The target is an ABM domain-containing protein from Actinomycetes.

Target sequence: MLVVTRLRTPSGPDTPSGPGNPDPAAEQGLREGLLRALAILAAKPGYVGGGVGRNIDDPTLWVLTTHWKNVGSYRRALGSYEGKMHIQPLMVHALDEPSAYEVVEEGTDLNEARSRSLG

Starting nanobody sequence: QVQLQESGGGLVQPGGSLRLSCAASGFTIDKATMSWVRQAPGEGREWVSSIHVVDGDTYYADSVKGRFTIARDNVKNTLYLLMDSLKSDDTAVYYCARFKESTGFLSWGQGTQVTVSS

Structure prediction before any mutation:
């Protein structure tokens, strides 16, 4: 299970925000929150690895990546006390996009995809 | 279509109380983790409270703990935020939102303004 969450630094009233112009206070807060989130997740059962990054062209765009043994481990980590109190609140800054992916390697035999009948 | 509509905001004095409502349609509210998120003028979004999908357990930001109560009415398909002992720092637009672990906050209402001013 790969999880890729992209986040945007929040805007401040006195500093222009957007591509190329991060608010320093907002950036520091997001950086600290993401590193804390990574440390909390790294302590959870089924965590394999992860990292925090900032886009090299757009310093307002950040990423939290994690790798999990399975989807259940990820869901339990977010459903934990620390997840609900410290990680879920951080996700208010996340882009509105899917974040959870299954791992694909050369020998991977993917499950038959379920189509739009999920709904 | 999933839709969320907040109401119940207004102008109150410090120490006052309000009850916010969020009418949900397009899904059953007890089948989702529901949250209140607020945004003060010129600031980023701040998580306020959540009620968990399965057990109905409630969670609060430290800034509101003991003063705010999240609740849901499954018959009316409505989420509530009962706010007591309001302070000027609580002035914000309050949004109700649905949370999903794979996507984050998926659905947002239009927000309702709460202004705490003497």

All structures and outcomes here are computed predictions, untested by experiment.

## Candidate 1: V54D

Problem: The binder's V54, in CDR2, makes no lasting contact with the target. Does V54D matter?

Solution: It scores above the start and becomes the working design. D54 has no steady partner either, and binder S50 and Y59 lose hydrogen bonds, so the contacts leave the gain unexplained.

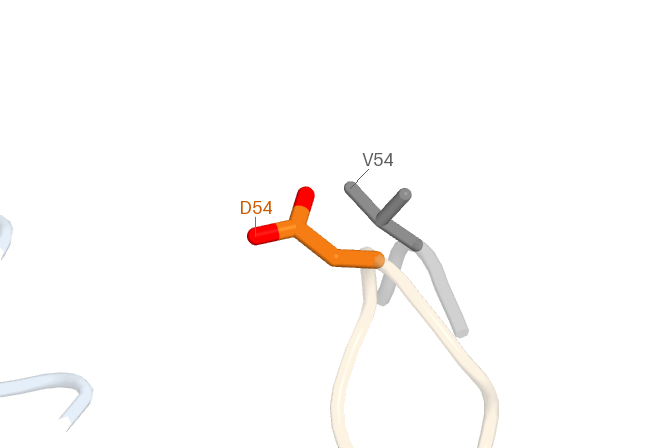
V54D, with the old side chain gray and the new orange; target residues, blue in other close-ups, are too distant to appear. These views use one predicted model apiece and draw its polar contacts as dashes; the text follows the consensus of the predictions, so the two can differ.

## Candidate 2: H52Q+S102L+F105S

Problem: CDR2's H52 rests against target K84. In CDR3, S102 hydrogen-bonds through its backbone to target S99, and F105 covers target M91 and V92. What happens when all three change?

Solution: Predicted binding is poorer. The nanobody shifts, and although Q52 gains a hydrogen bond to target K84, L102 loses its bonds and S105 disengages. Uncovering the hydrophobic patch may contribute.

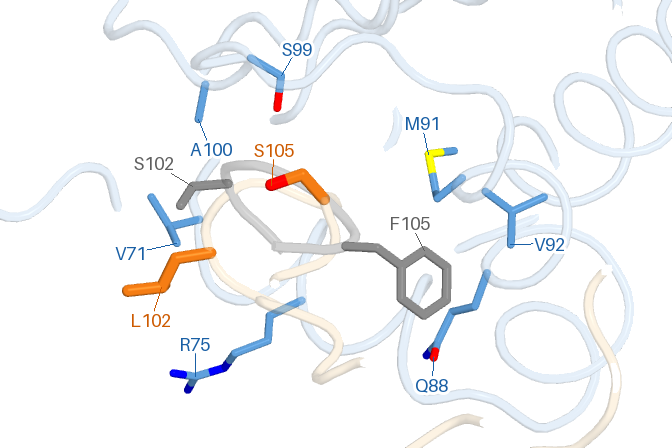
S102L+F105S with target V71, R75, M91, V92 and S99.

## Candidate 3: E101Y+T103K

Problem: In CDR3, E101 touches target R75 and L78, and its backbone hydrogen-bonds to target Y74. T103 grazes the target's E97–S99 loop. How do tyrosine and lysine fare?

Solution: The pair is expected to enhance affinity and is kept. Y101 lies against target V71, Y74 and R75, hydrogen-bonding to R75, while binder F105 gains contact with target Q88 and P89. K103 stays peripheral. Broader packing may explain the gain, though neither substitution is tested alone.

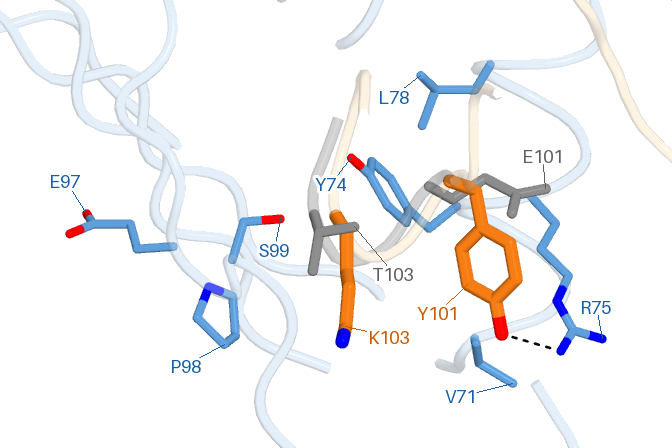
E101Y+T103K with target V71, Y74, R75 and E97–S99.

## Candidate 4: D54M+F99L

Problem: In the working design, D54 now forms a salt bridge with target K84, and CDR3's F99 meets target Q88 and M91. Can aliphatic side chains replace them?

Solution: The candidate scores far below the working design and cannot be placed reliably. Losing the charge, the ring or both could be responsible.

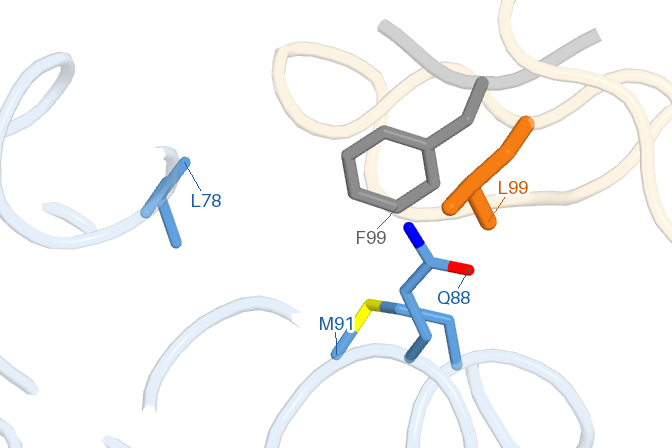
F99L with target L78, Q88 and M91.

## Candidate 5: T33V

Problem: CDR1's T33 brushes target Q88. What follows from exchanging its hydroxyl for a methyl?

Solution: Predicted affinity falls sharply. V33 makes the same glancing contact, but binder G44, D55 and Y101 lose interactions with target S11, K84 and R75, respectively. The effect seems indirect, since local contacts do not explain it.

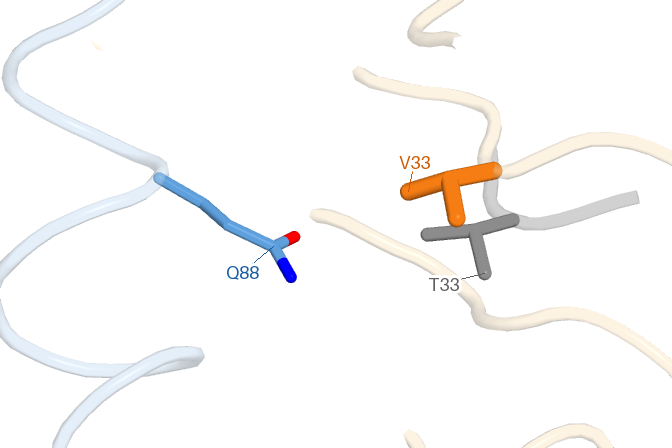
T33V with target Q88.

## Candidate 6: G104R

Problem: CDR3's G104 lightly touches target M91. How does a long, charged side chain do here?

Solution: G104R is a much poorer predicted binder. Arginine contacts target M91, A94, D96 and E97 and hydrogen-bonds to the target backbone, but binder framework residues E43, G44 and R45 lose contacts. Its bulk may tilt the nanobody, or the loop may need glycine's flexibility.

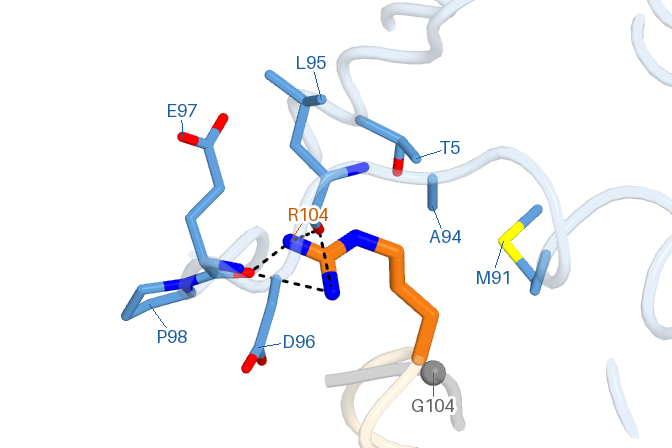
G104R with target M91 and A94–P98.

## Candidate 7: D54A+D55E+Y59S

Problem: CDR2's D54 and D55 both pair with target K84, while Y59 spans target Y81, K84 and M85. What does reshaping this cluster do?

Solution: It is expected to reduce affinity greatly. E55 keeps a salt bridge, but A54 has no partner, S59 only skims the helix, and framework contacts disappear. Lost charge and aromatic surface are both plausible causes.

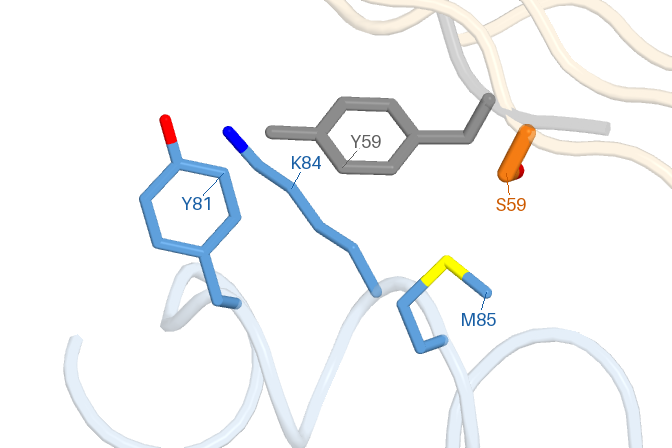
Y59S with target Y81, K84 and M85.

## Candidate 8: D55N

Problem: The binder's D55 forms a salt bridge with target K84. Is similarly shaped, neutral asparagine equivalent?

Solution: D55N scores far below the working design. N55 makes no stable contact, and binder E43 and G44 release target P13 and S11. This lone substitution suggests that the negative charge matters.

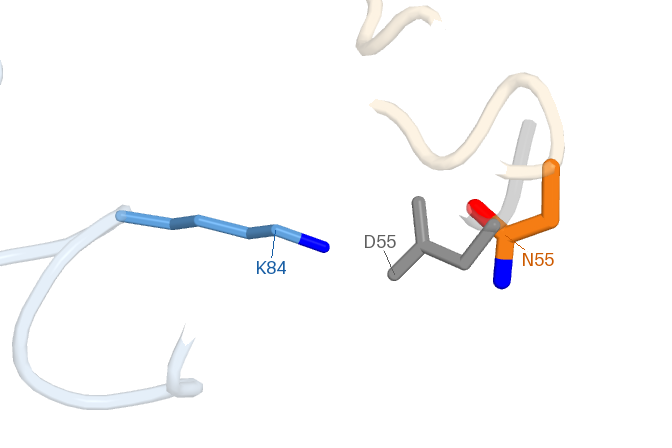
D55N with target K84.

## Candidate 9: Y101R+S102N+F105S

Problem: Binder Y101 contacts target V71, Y74 and R75; S102 bonds to target S99; F105 covers target Q88, P89, M91 and V92. How does a more polar CDR3 compare?

Solution: Predicted binding is much poorer, with no dependable bound arrangement. Removing both rings may sacrifice too much packing.

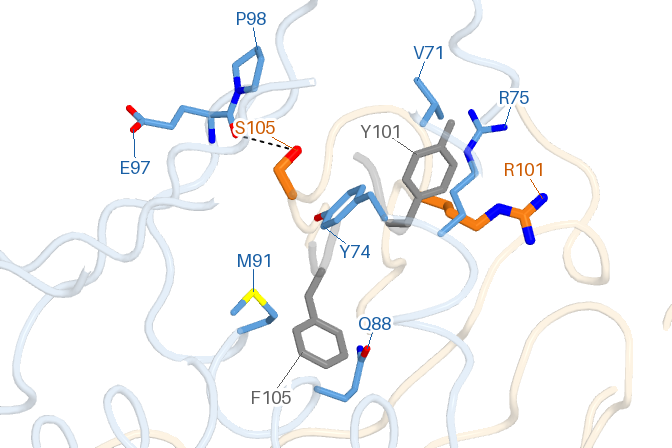
Y101R+F105S with target V71, Y74, R75, Q88 and M91.

## Candidate 10: H52Q+Y101K

Problem: Binder H52 leans on target K84, and Y101 on target V71, Y74 and R75. What do flexible polar chains offer?

Solution: A large drop in affinity is predicted. Q52 still meets target K84, but K101 reaches only target L78, and binder D54 loses its salt bridge. Lysine probably covers this helix less well than tyrosine, though H52Q may share the blame.

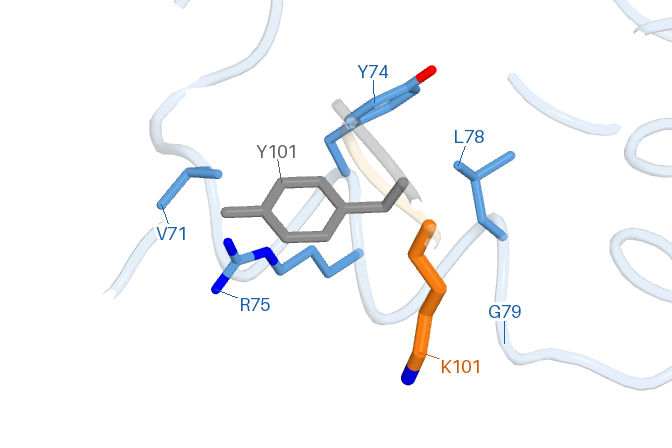
Y101K with target V71, Y74, R75 and L78.

## Candidate 11: H52F+F99Y+Y101R

Problem: Binder H52 touches target K84, F99 meets target Q88 and M91, and Y101 sits beside target R75. What is the net effect of changing these rings?

Solution: The candidate scores about level, and the working design stays. F52 adds contact with target Q88, while Y99 keeps phenylalanine's partners. R101 hydrogen-bonds to target R75's backbone but brings like charges together. Gains and losses may cancel.

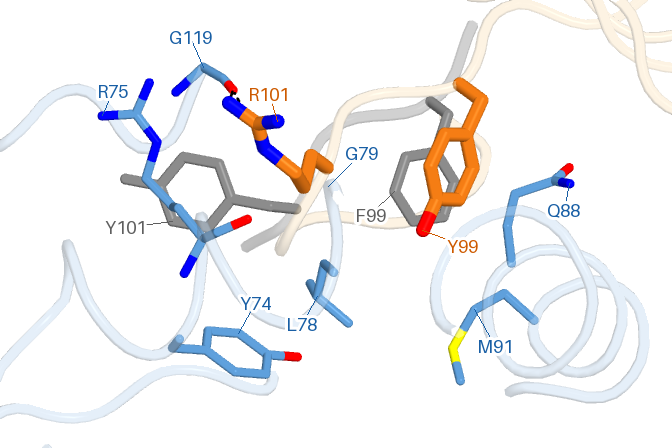
F99Y+Y101R with target R75, L78, G79, Q88 and M91.

## Candidate 12: F99L+K100D+F105S

Problem: Binder F99 and F105 share target Q88 and M91, while K100 has no regular partner. What if both rings go and the charge reverses?

Solution: This is a far poorer predicted binder, with no trustworthy placement. Lost hydrophobic contact is a likely factor, but cannot be separated from the reversal.

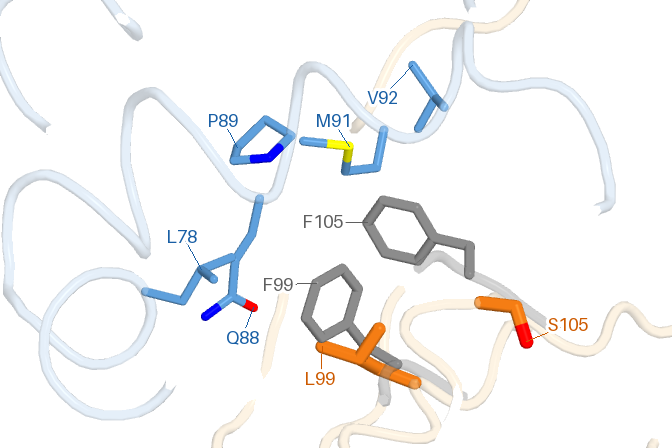
F99L+F105S, overlaid on the working design's pose, with target Q88, P89, M91 and V92.

## Candidate 13: D55G+Y59D+F105V

Problem: Binder D55, Y59 and F105 line the target's helical stretch from Y81 to V92. Can smaller residues serve, with the acid moved to position 59?

Solution: The result scores far below the working design, and its position on the target is uncertain. The relocated acid presumably cannot compensate for losing D55 and both rings.

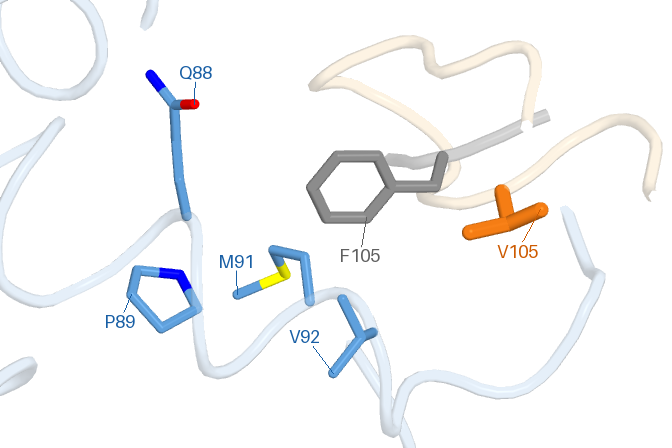
F105V with target Q88, P89, M91 and V92.

## Candidate 14: F99Y+Y101F+F105R

Problem: Binder F99 and F105 contact target M91, and Y101 hydrogen-bonds to target R75. What comes of two aromatic swaps and an arginine?

Solution: Affinity is expected to fall steeply, and no reliable complex emerges. A charge at 105 may suit the hydrophobic patch poorly, although the other substitutions could contribute.

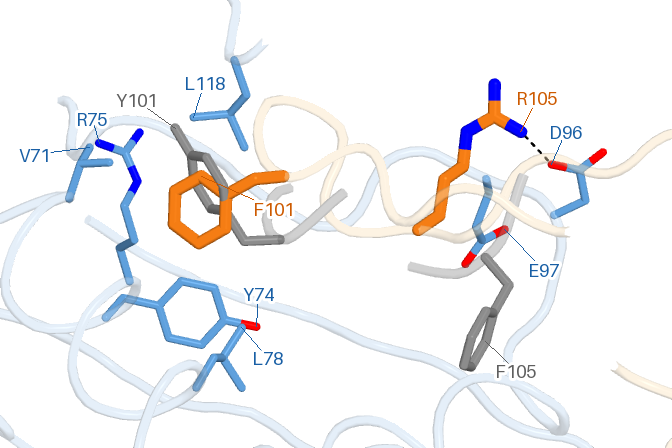
Y101F+F105R with target V71, Y74, R75, D96 and E97.

## Candidate 15: K103G+F105Y

Problem: Binder K103 grazes target E97 and S99, while F105 covers target Q88, P89, M91 and V92. What does trimming one and adding a hydroxyl to the other do?

Solution: The pair scores below the working design. Y105 hydrogen-bonds to target Q88's backbone but leaves P89, and binder R45 gains a salt bridge to target D96. The contacts do not readily explain the decline; glycine might loosen the loop.

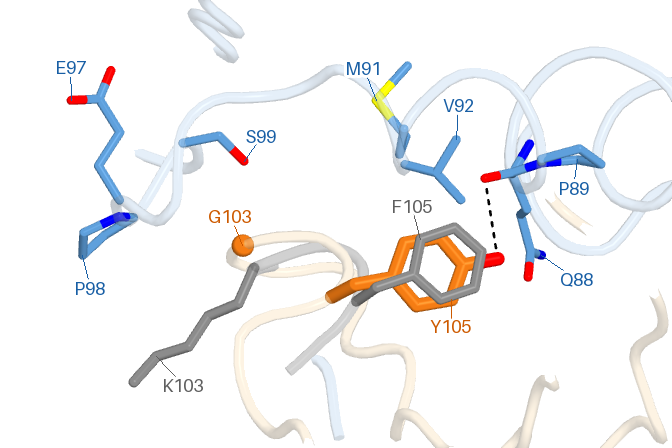
K103G+F105Y with target Q88, P89, M91, V92 and E97–S99.

## Candidate 16: D55V+Y59F+F105A

Problem: Binder D55 and Y59 engage target K84, and F105 sits around target M91 and V92. Will purely nonpolar replacements do?

Solution: They give a much poorer predicted binder that cannot be confidently positioned. Losing the acid fits the D55N result, and alanine probably leaves the hydrophobic patch exposed.

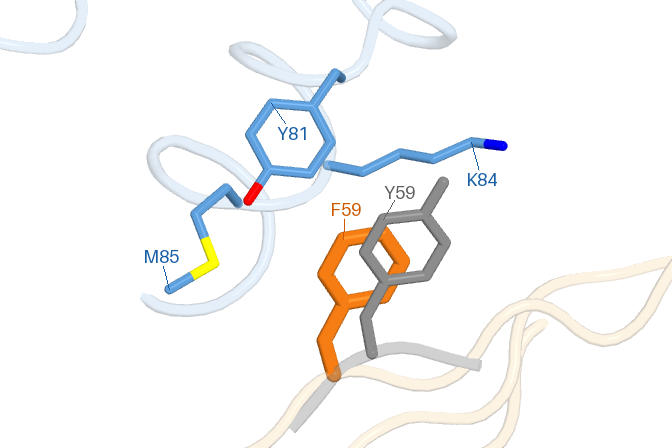
Y59F with target Y81, K84 and M85.

## Candidate 17: Y59I+Y101M

Problem: Binder Y59 spans target Y81, K84 and M85, and Y101 spans target V71, Y74 and R75. How do hydrophobic residues without rings compare?

Solution: They are expected to reduce affinity substantially. I59 retains the same partners, but M101 contacts only target R75 and L78, and binder D57 replaces D54 in pairing with target K84. Flat rings may fit better at one or both sites.

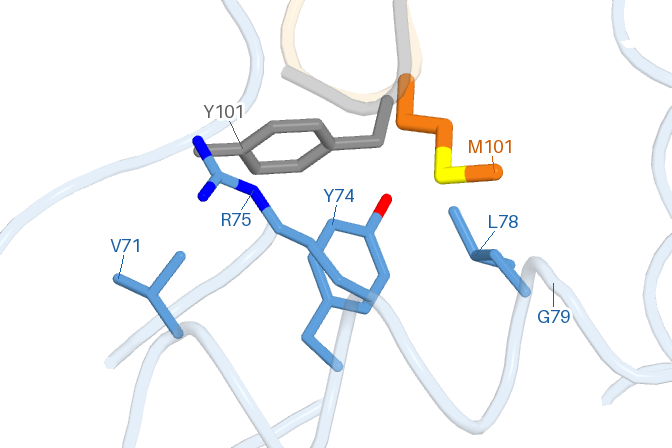
Y101M with target V71, Y74, R75 and L78.

## Candidate 18: H52F+F99W+K103R

Problem: Binder H52 touches target K84, F99 meets target Q88 and M91, and K103 skims target E97 and S99. What do larger side chains bring?

Solution: This candidate scores above the working design and replaces it. F52 reaches target K84 and Q88, W99 keeps phenylalanine's partners, and R103 forms a salt bridge with target D96 while lying along E97 and P98. Binder S50 regains its hydrogen bond to target Q88. Together these seem to outweigh lost contacts with target S11, P13 and P89.

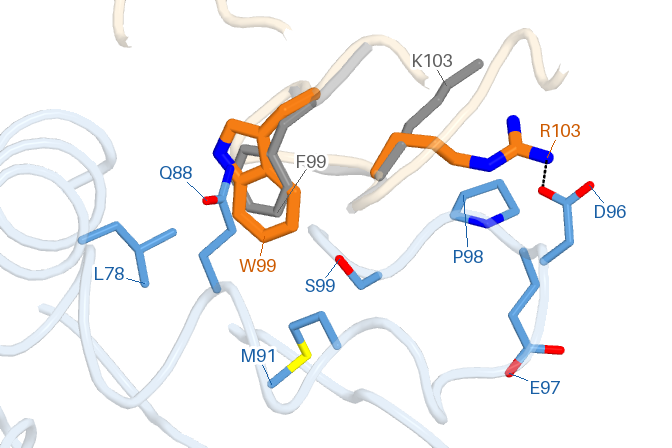
F99W+K103R with target Q88, M91 and D96–S99.

## What this target wants

The best design carries H52F+V54D+F99W+E101Y+T103R. It scores far above the start and has a confidently predicted interface.

Final sequence: QVQLQESGGGLVQPGGSLRLSCAASGFTIDKATMSWVRQAPGEGREWVSSIFVDDGDTYYADSVKGRFTIARDNVKNTLYLLMDSLKSDDTAVYYCARWKYSRGFLSWGQGTQVTVSS

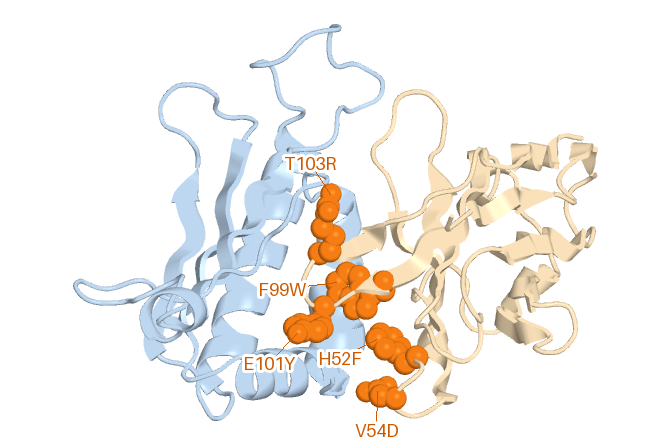
The final complex, with the target pale blue, the binder pale orange and side chains differing from the start as orange spheres.

The predictions favor aromatic side chains along the target's helices: binder F52 and Y59 around target K84, W99 against target Q88 and M91, F105 over target M91 and V92, and Y101 against target V71, Y74 and R75. Most of this evidence comes from combined substitutions.

They also favor complementary charges, with binder aspartates 54 and 55 facing target K84 and arginine 103 facing target D96. Binder S50 and the S102 backbone supply hydrogen bonds, while framework V37, R45 and W47 cover target P89 and V92.

The predictions argue against neutralizing binder D55, putting valine at 33 or replacing G104 with arginine. Every candidate that replaces F105 also scores lower, although each carries other substitutions too.